User: The target is an exosome protein from an unclassified Cenarchaeum, possibly a single domain: MTDTPVIRLDIIIHATEDADKIFESIYQTLGINPEIFDTTQTRGHYRNPIIMATATLRKTDATRFISIFSDKLGIYQRDEITQTISTRISNSSLYLRLDRQEIIRNGSVILQDSGTIRIKIHVPIHNRRAEDVFADILCLY

The starting minibinder is: NRFSERILRQAGRIAERLTREFLGRNGIQVLSAKVKVRENPSGTINSRYNFEVDPDAELTIDFLFPFMDELEKIFEAVMRFLARQQ

Where do they meet?

Expert: The binder's second strand pairs, backbone to backbone, with the target strand around Thr39 to Arg43. Its second helix covers the target's hydrophobic Ile12, Ile50 and Met52 and reaches the charged Arg8, Asp10 and Arg118. All structures and outcomes here are computed predictions, untested by experiment.

User: What does the binder swap Ile61Asn do?

Expert: Predicted affinity stays about level. Both side chains rest against target Ile12 from the second helix, suggesting that this contact tolerates a polar residue. The starting design remains the current lead.

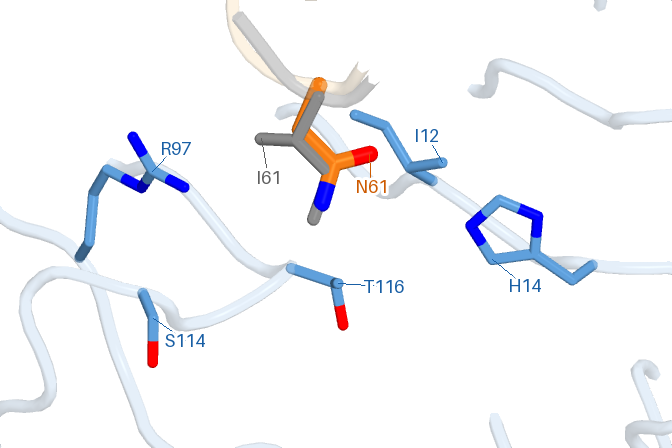
Ile61Asn near target Ile12 and Arg97, with the old side chain gray, the new one orange and target residues blue. Dashes in these pictures mark polar contacts in a single prediction; the text goes by what most predictions agree on, which may be fewer bonds.

User: And Phe65His, along that helix?

Expert: This variant is predicted to bind worse. Phenylalanine lies against target Asp10, Ile12, Arg97, Thr116 and Arg118. The smaller, more polar histidine yields no reliable placement, so its contacts are unknown.

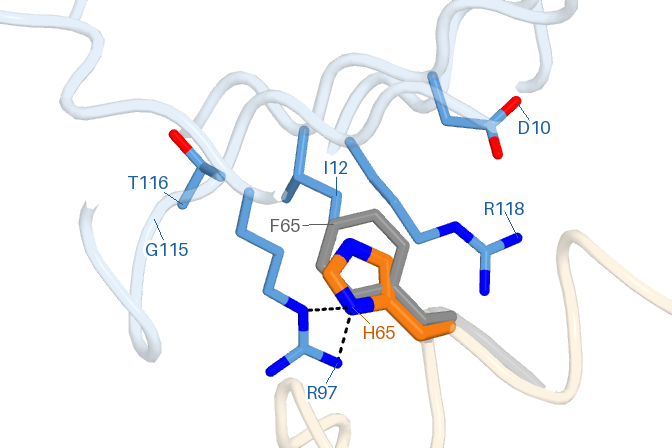
Phe65His with target Asp10, Ile12, Arg97 and Arg118.

User: What about Pro55Asp, in the loop after the second strand?

Expert: Predicted affinity falls sharply. Proline touches target His45, and its backbone hydrogen-bonds to target Arg47. The variant's position is uncertain, but losing the rigid ring may loosen the loop.

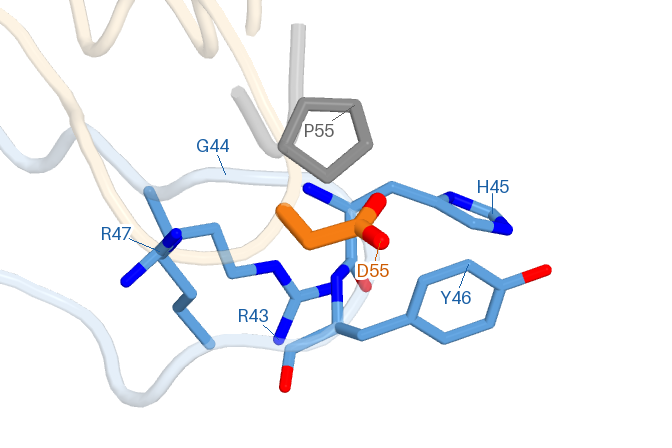
Pro55Asp overlaid on the earlier pose, beside target His45 and Arg47.

User: How does Phe65Val fare?

Expert: It is predicted to bind more weakly, with no dependable pose. Valine is hydrophobic but short, and probably cannot span target Ile12 and the neighbouring arginines as phenylalanine does.

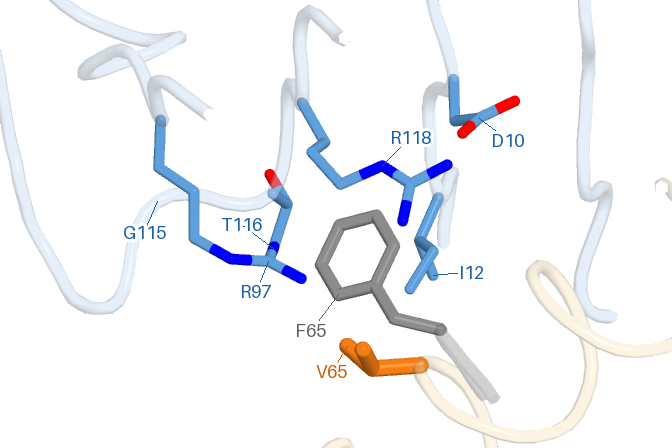
Phe65Val with target Ile12, Arg97 and Arg118.

User: And Asp54Ser/Phe75Arg together?

Expert: The modelled interface deteriorates badly. Originally, the binder's loop residue Asp54 only grazes target Gly44, and its helical Phe75 grazes target Asp38. The variant cannot be placed reliably, and neither swap can be blamed alone.

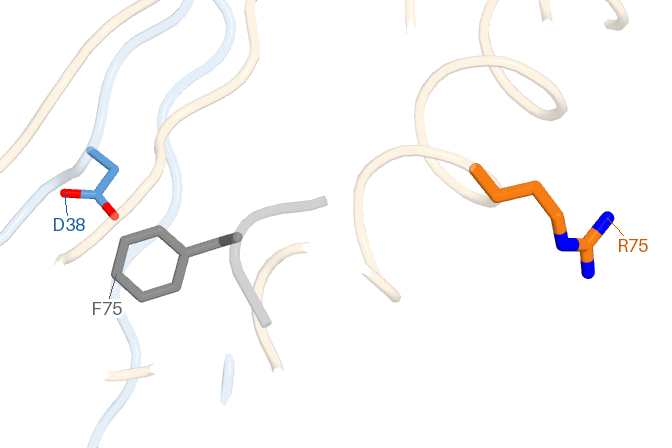
Phe75Arg from the double variant, overlaid on the earlier pose near target Asp38.

User: What happens with Ser47His, in the second strand?

Expert: Predicted affinity drops steeply. Serine's backbone hydrogen-bonds to target Asp38 and Thr39. A bulky ring might disturb that pairing, though there is no trustworthy pose to confirm it.

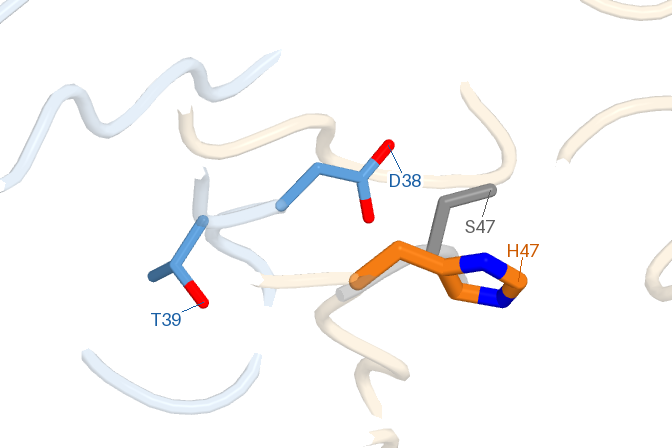
Ser47His overlaid on the earlier pose, beside target Asp38 and Thr39.

User: And Glu52Thr, further along?

Expert: It is predicted to bind far worse, and its placement is unresolved. Glutamate only brushes target Arg43, so direct contact explains little; lost charge attraction is one possibility.

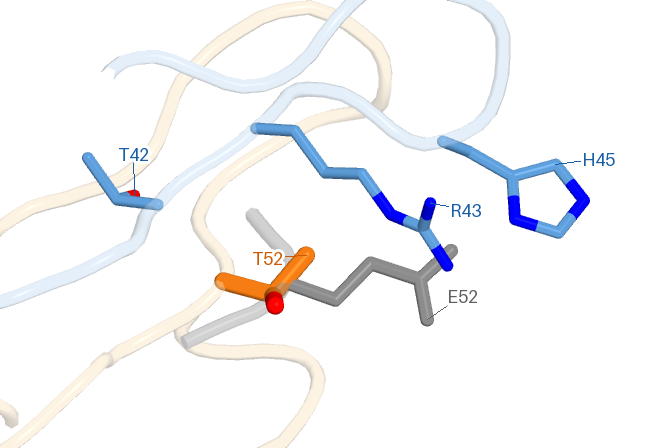
Glu52Thr overlaid on the earlier pose, near target Arg43.

User: What about Glu72Val/Phe75Arg, both in the second helix?

Expert: Predicted affinity rises greatly, making this the current lead. Binder Glu72 formed salt bridges with target Arg8 and Lys120; valine instead nestles against target Arg8 and Thr54. Binder Arg75 forms a salt bridge with target Asp38, which phenylalanine hardly reached, and binder Asp69 now pairs with target Arg8. Complementary charges and snug packing plausibly both help, but their shares cannot be separated.

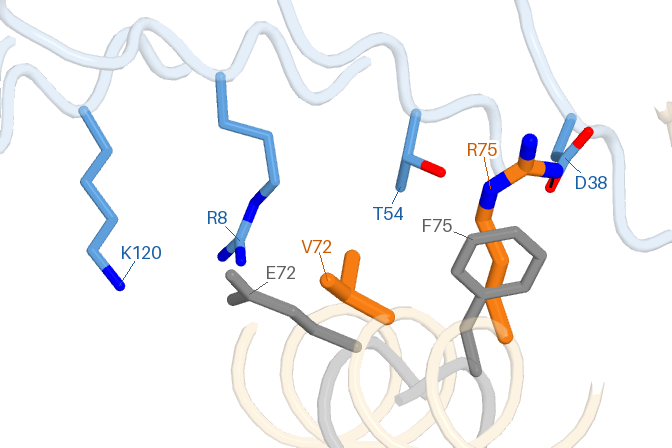
Glu72Val/Phe75Arg with target Arg8, Asp38, Thr54 and Lys120.

User: On that lead, what does Tyr49Leu/Phe51Leu do?

Expert: Predicted binding is essentially unchanged, so neither swap is kept. Both leucines preserve the strand's backbone pairing. Binder Leu51 adds contact with target Thr42, but some packing on target Thr40, Ile50 and Thr54 disappears elsewhere, perhaps offsetting it.

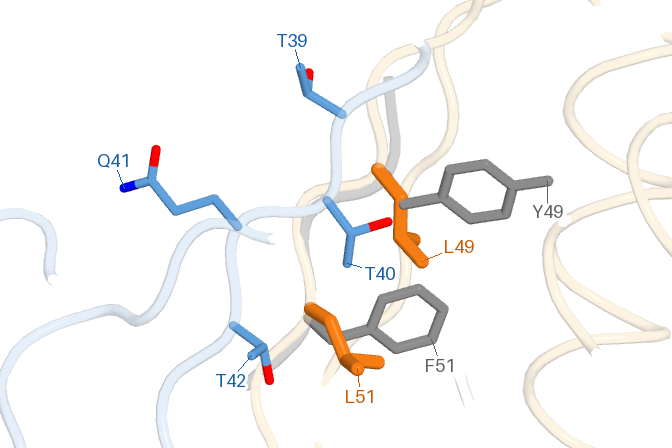
Tyr49Leu/Phe51Leu along target Thr39 to Thr42.

User: And Phe65His in this background?

Expert: Here it is predicted to bind more tightly, and it joins the current lead. Histidine trades phenylalanine's broad packing for a hydrogen bond to target Arg97, still leaning against that residue. Binder Thr44 gains a hydrogen bond to target Glu35, and binder Glu76 a salt bridge to target Arg58. Since the same swap hurt the starting design, its benefit apparently depends on Glu72Val/Phe75Arg, which may anchor the helix.

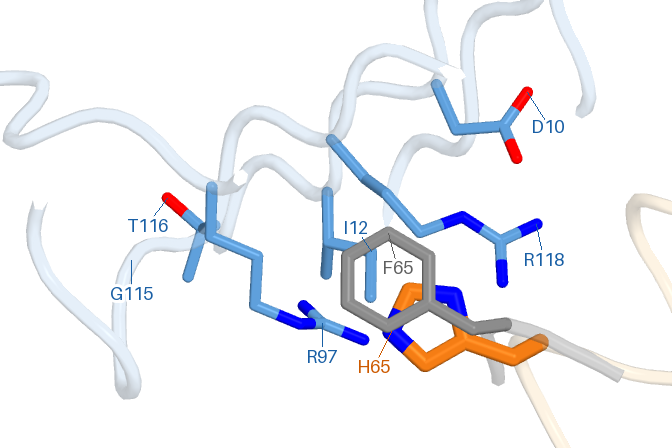
Phe65His beside target Ile12, Arg97 and Arg118.

User: What does the loop swap Ala57Gly do?

Expert: The modelled interface deteriorates markedly. Alanine only skims target Arg47, and glycine has no lasting contact, yet binder Asn40, Ser42 and Thr44 all lose hold of target Glu35. Added flexibility may be felt well beyond the loop.

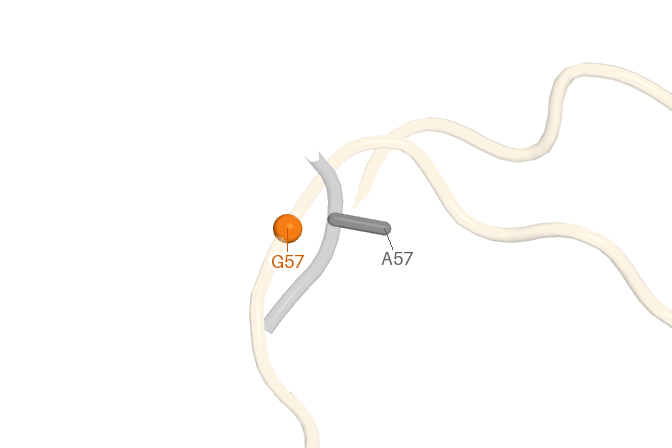
Ala57Gly, with no target residue close enough to draw.

User: And Met68Ile, midway along the second helix?

Expert: Predicted affinity falls a long way. Both residues touch target Asp10, Ile12, Met52 and Thr54, so those contacts don't explain it. Isoleucine branches near the backbone and may suit both helix and surface less well than flexible methionine.

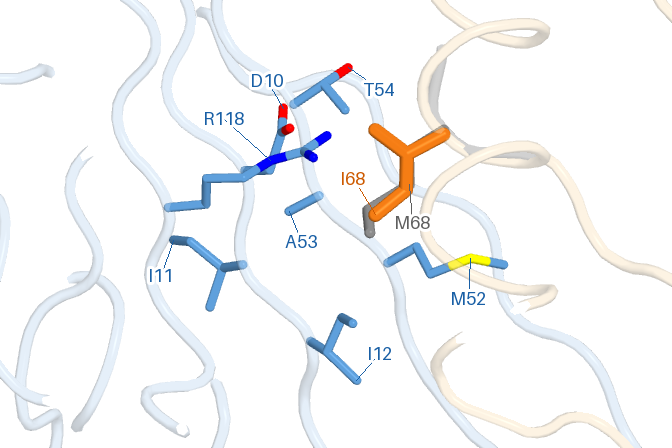
Met68Ile among target Asp10, Ile12, Met52 and Thr54.

User: How about Asp54Gly?

Expert: This variant is predicted to bind much more weakly and has no convincing pose. Aspartate makes no persistent target contact, so the cause may lie in the binder loop's own shape.

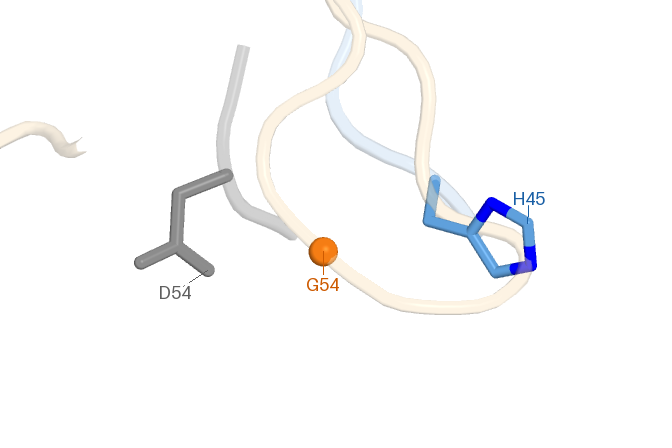
Asp54Gly overlaid on the earlier pose, near target His45.

User: What about Asp69Ile, back in the helix?

Expert: Predicted affinity falls heavily. Aspartate bridges target Arg8 and Arg118, whereas isoleucine finds no stable partner. Those salt bridges seem to outweigh any repulsion from nearby target Asp10.

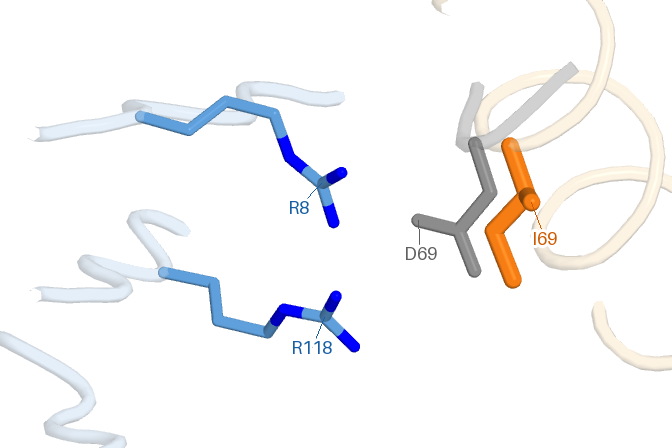
Asp69Ile with target Arg8 and Arg118.

User: And Asp54Tyr?

Expert: Predicted affinity holds roughly steady, and the current lead stands. Neither residue consistently touches the target. Binder Asp56 gains contacts with target Gly44 and His45, while binder Pro55 loses its contact with the latter. Position 54 therefore seems not to require a charge, and glycine's problem may be flexibility.

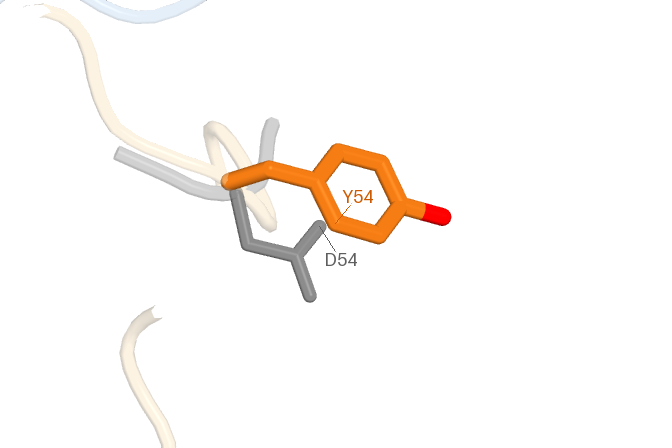
Asp54Tyr, with no target residue within drawing range.

User: What does Pro55Val do?

Expert: It is predicted to bind far worse. Proline rests on target His45 and Tyr46; with valine, the binder shifts and this position pairs with the backbone of target Gln41. Binder Ser47 loses its bonds to target Asp38 and Thr39. Proline may help keep the strands in register.

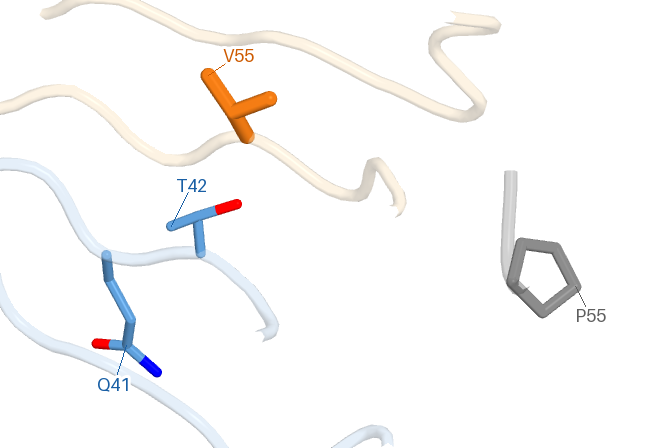
Pro55Val near target Gln41 and Thr42, with the old binder overlaid on the new pose.

User: And Ser42His, in the loop between the strands?

Expert: The modelled interface deteriorates. Serine hydrogen-bonds to target Glu35, which histidine scarcely reaches, and binder Thr44 loses its bond there too. A small hydroxyl probably fits that carboxylate better.

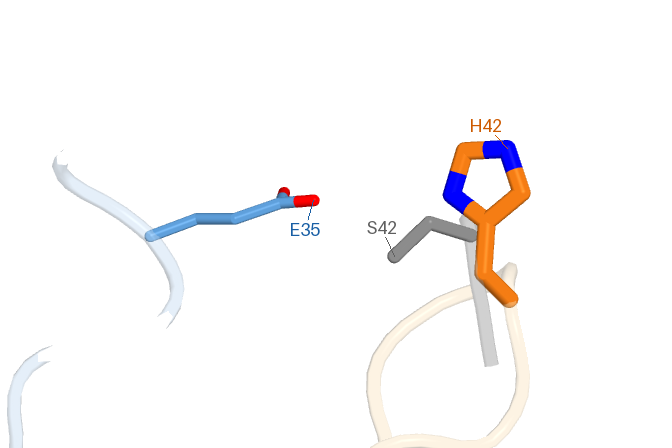
Ser42His beside target Glu35.

User: What about Phe51Leu alone?

Expert: Predicted affinity rises, and this becomes the current lead. Leucine keeps the backbone bonds to target Gln41 and Arg43 and adds packing against target Thr40 and Thr42, perhaps fitting them better than the ring. Binder Asn46 also gains a hydrogen bond to the backbone of target Phe37. The earlier, neutral pair included Tyr49Leu and lacked binder His65; either difference could matter.

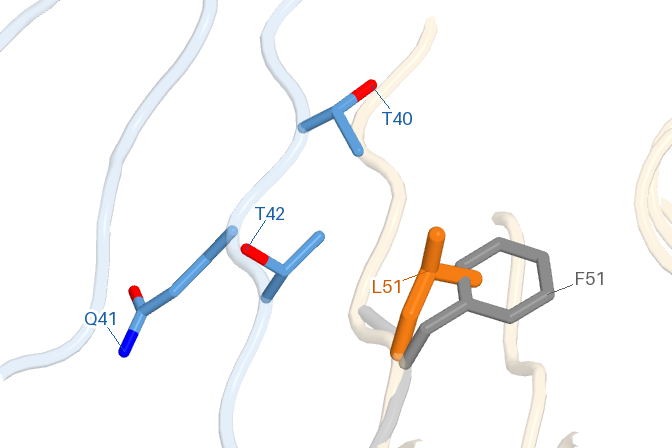
Phe51Leu with target Thr40, Gln41 and Thr42.

User: Which design comes out best overall?

Expert: The one carrying Phe51Leu/Phe65His/Glu72Val/Phe75Arg, which has a confidently modelled interface and is predicted to bind far better than the start: NRFSERILRQAGRIAERLTREFLGRNGIQVLSAKVKVRENPSGTINSRYNLEVDPDAELTIDFLHPFMDELVKIREAVMRFLARQQ

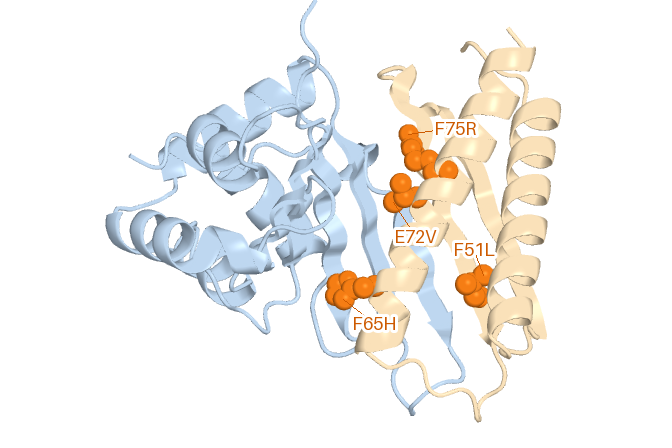
The final complex, with the target pale blue, the binder pale orange and side chains that differ from the start as orange spheres.

User: So what does this target want from a binder?

Expert: The predictions favor a strand whose positions 47, 49, 51 and 53 pair with the target backbone from Thr39 to Arg43. On that binder strand they prefer a small serine at 47, leucine at 51 against the target's threonines, and glutamate at 52, which forms a salt bridge with target Arg43 in the final design. Small hydroxyl side chains at binder 42 and 44 suit target Glu35.

On the helix, they favor binder Leu64, Phe67 and Met68 over the hydrophobic patch, and Asp69 between target Arg8 and Arg118. Compact valine at 72 works together with arginine at 75, facing target Asp38. With that pair present, histidine at 65 suits target Arg97.

They disfavor glycine at binder 54 or 57, replacing Pro55, histidine at 42 or 47, threonine at 52, and isoleucine at 68 or 69. Even binder loop residues that hardly touch the target appear to matter, probably by holding the strand and helix in place.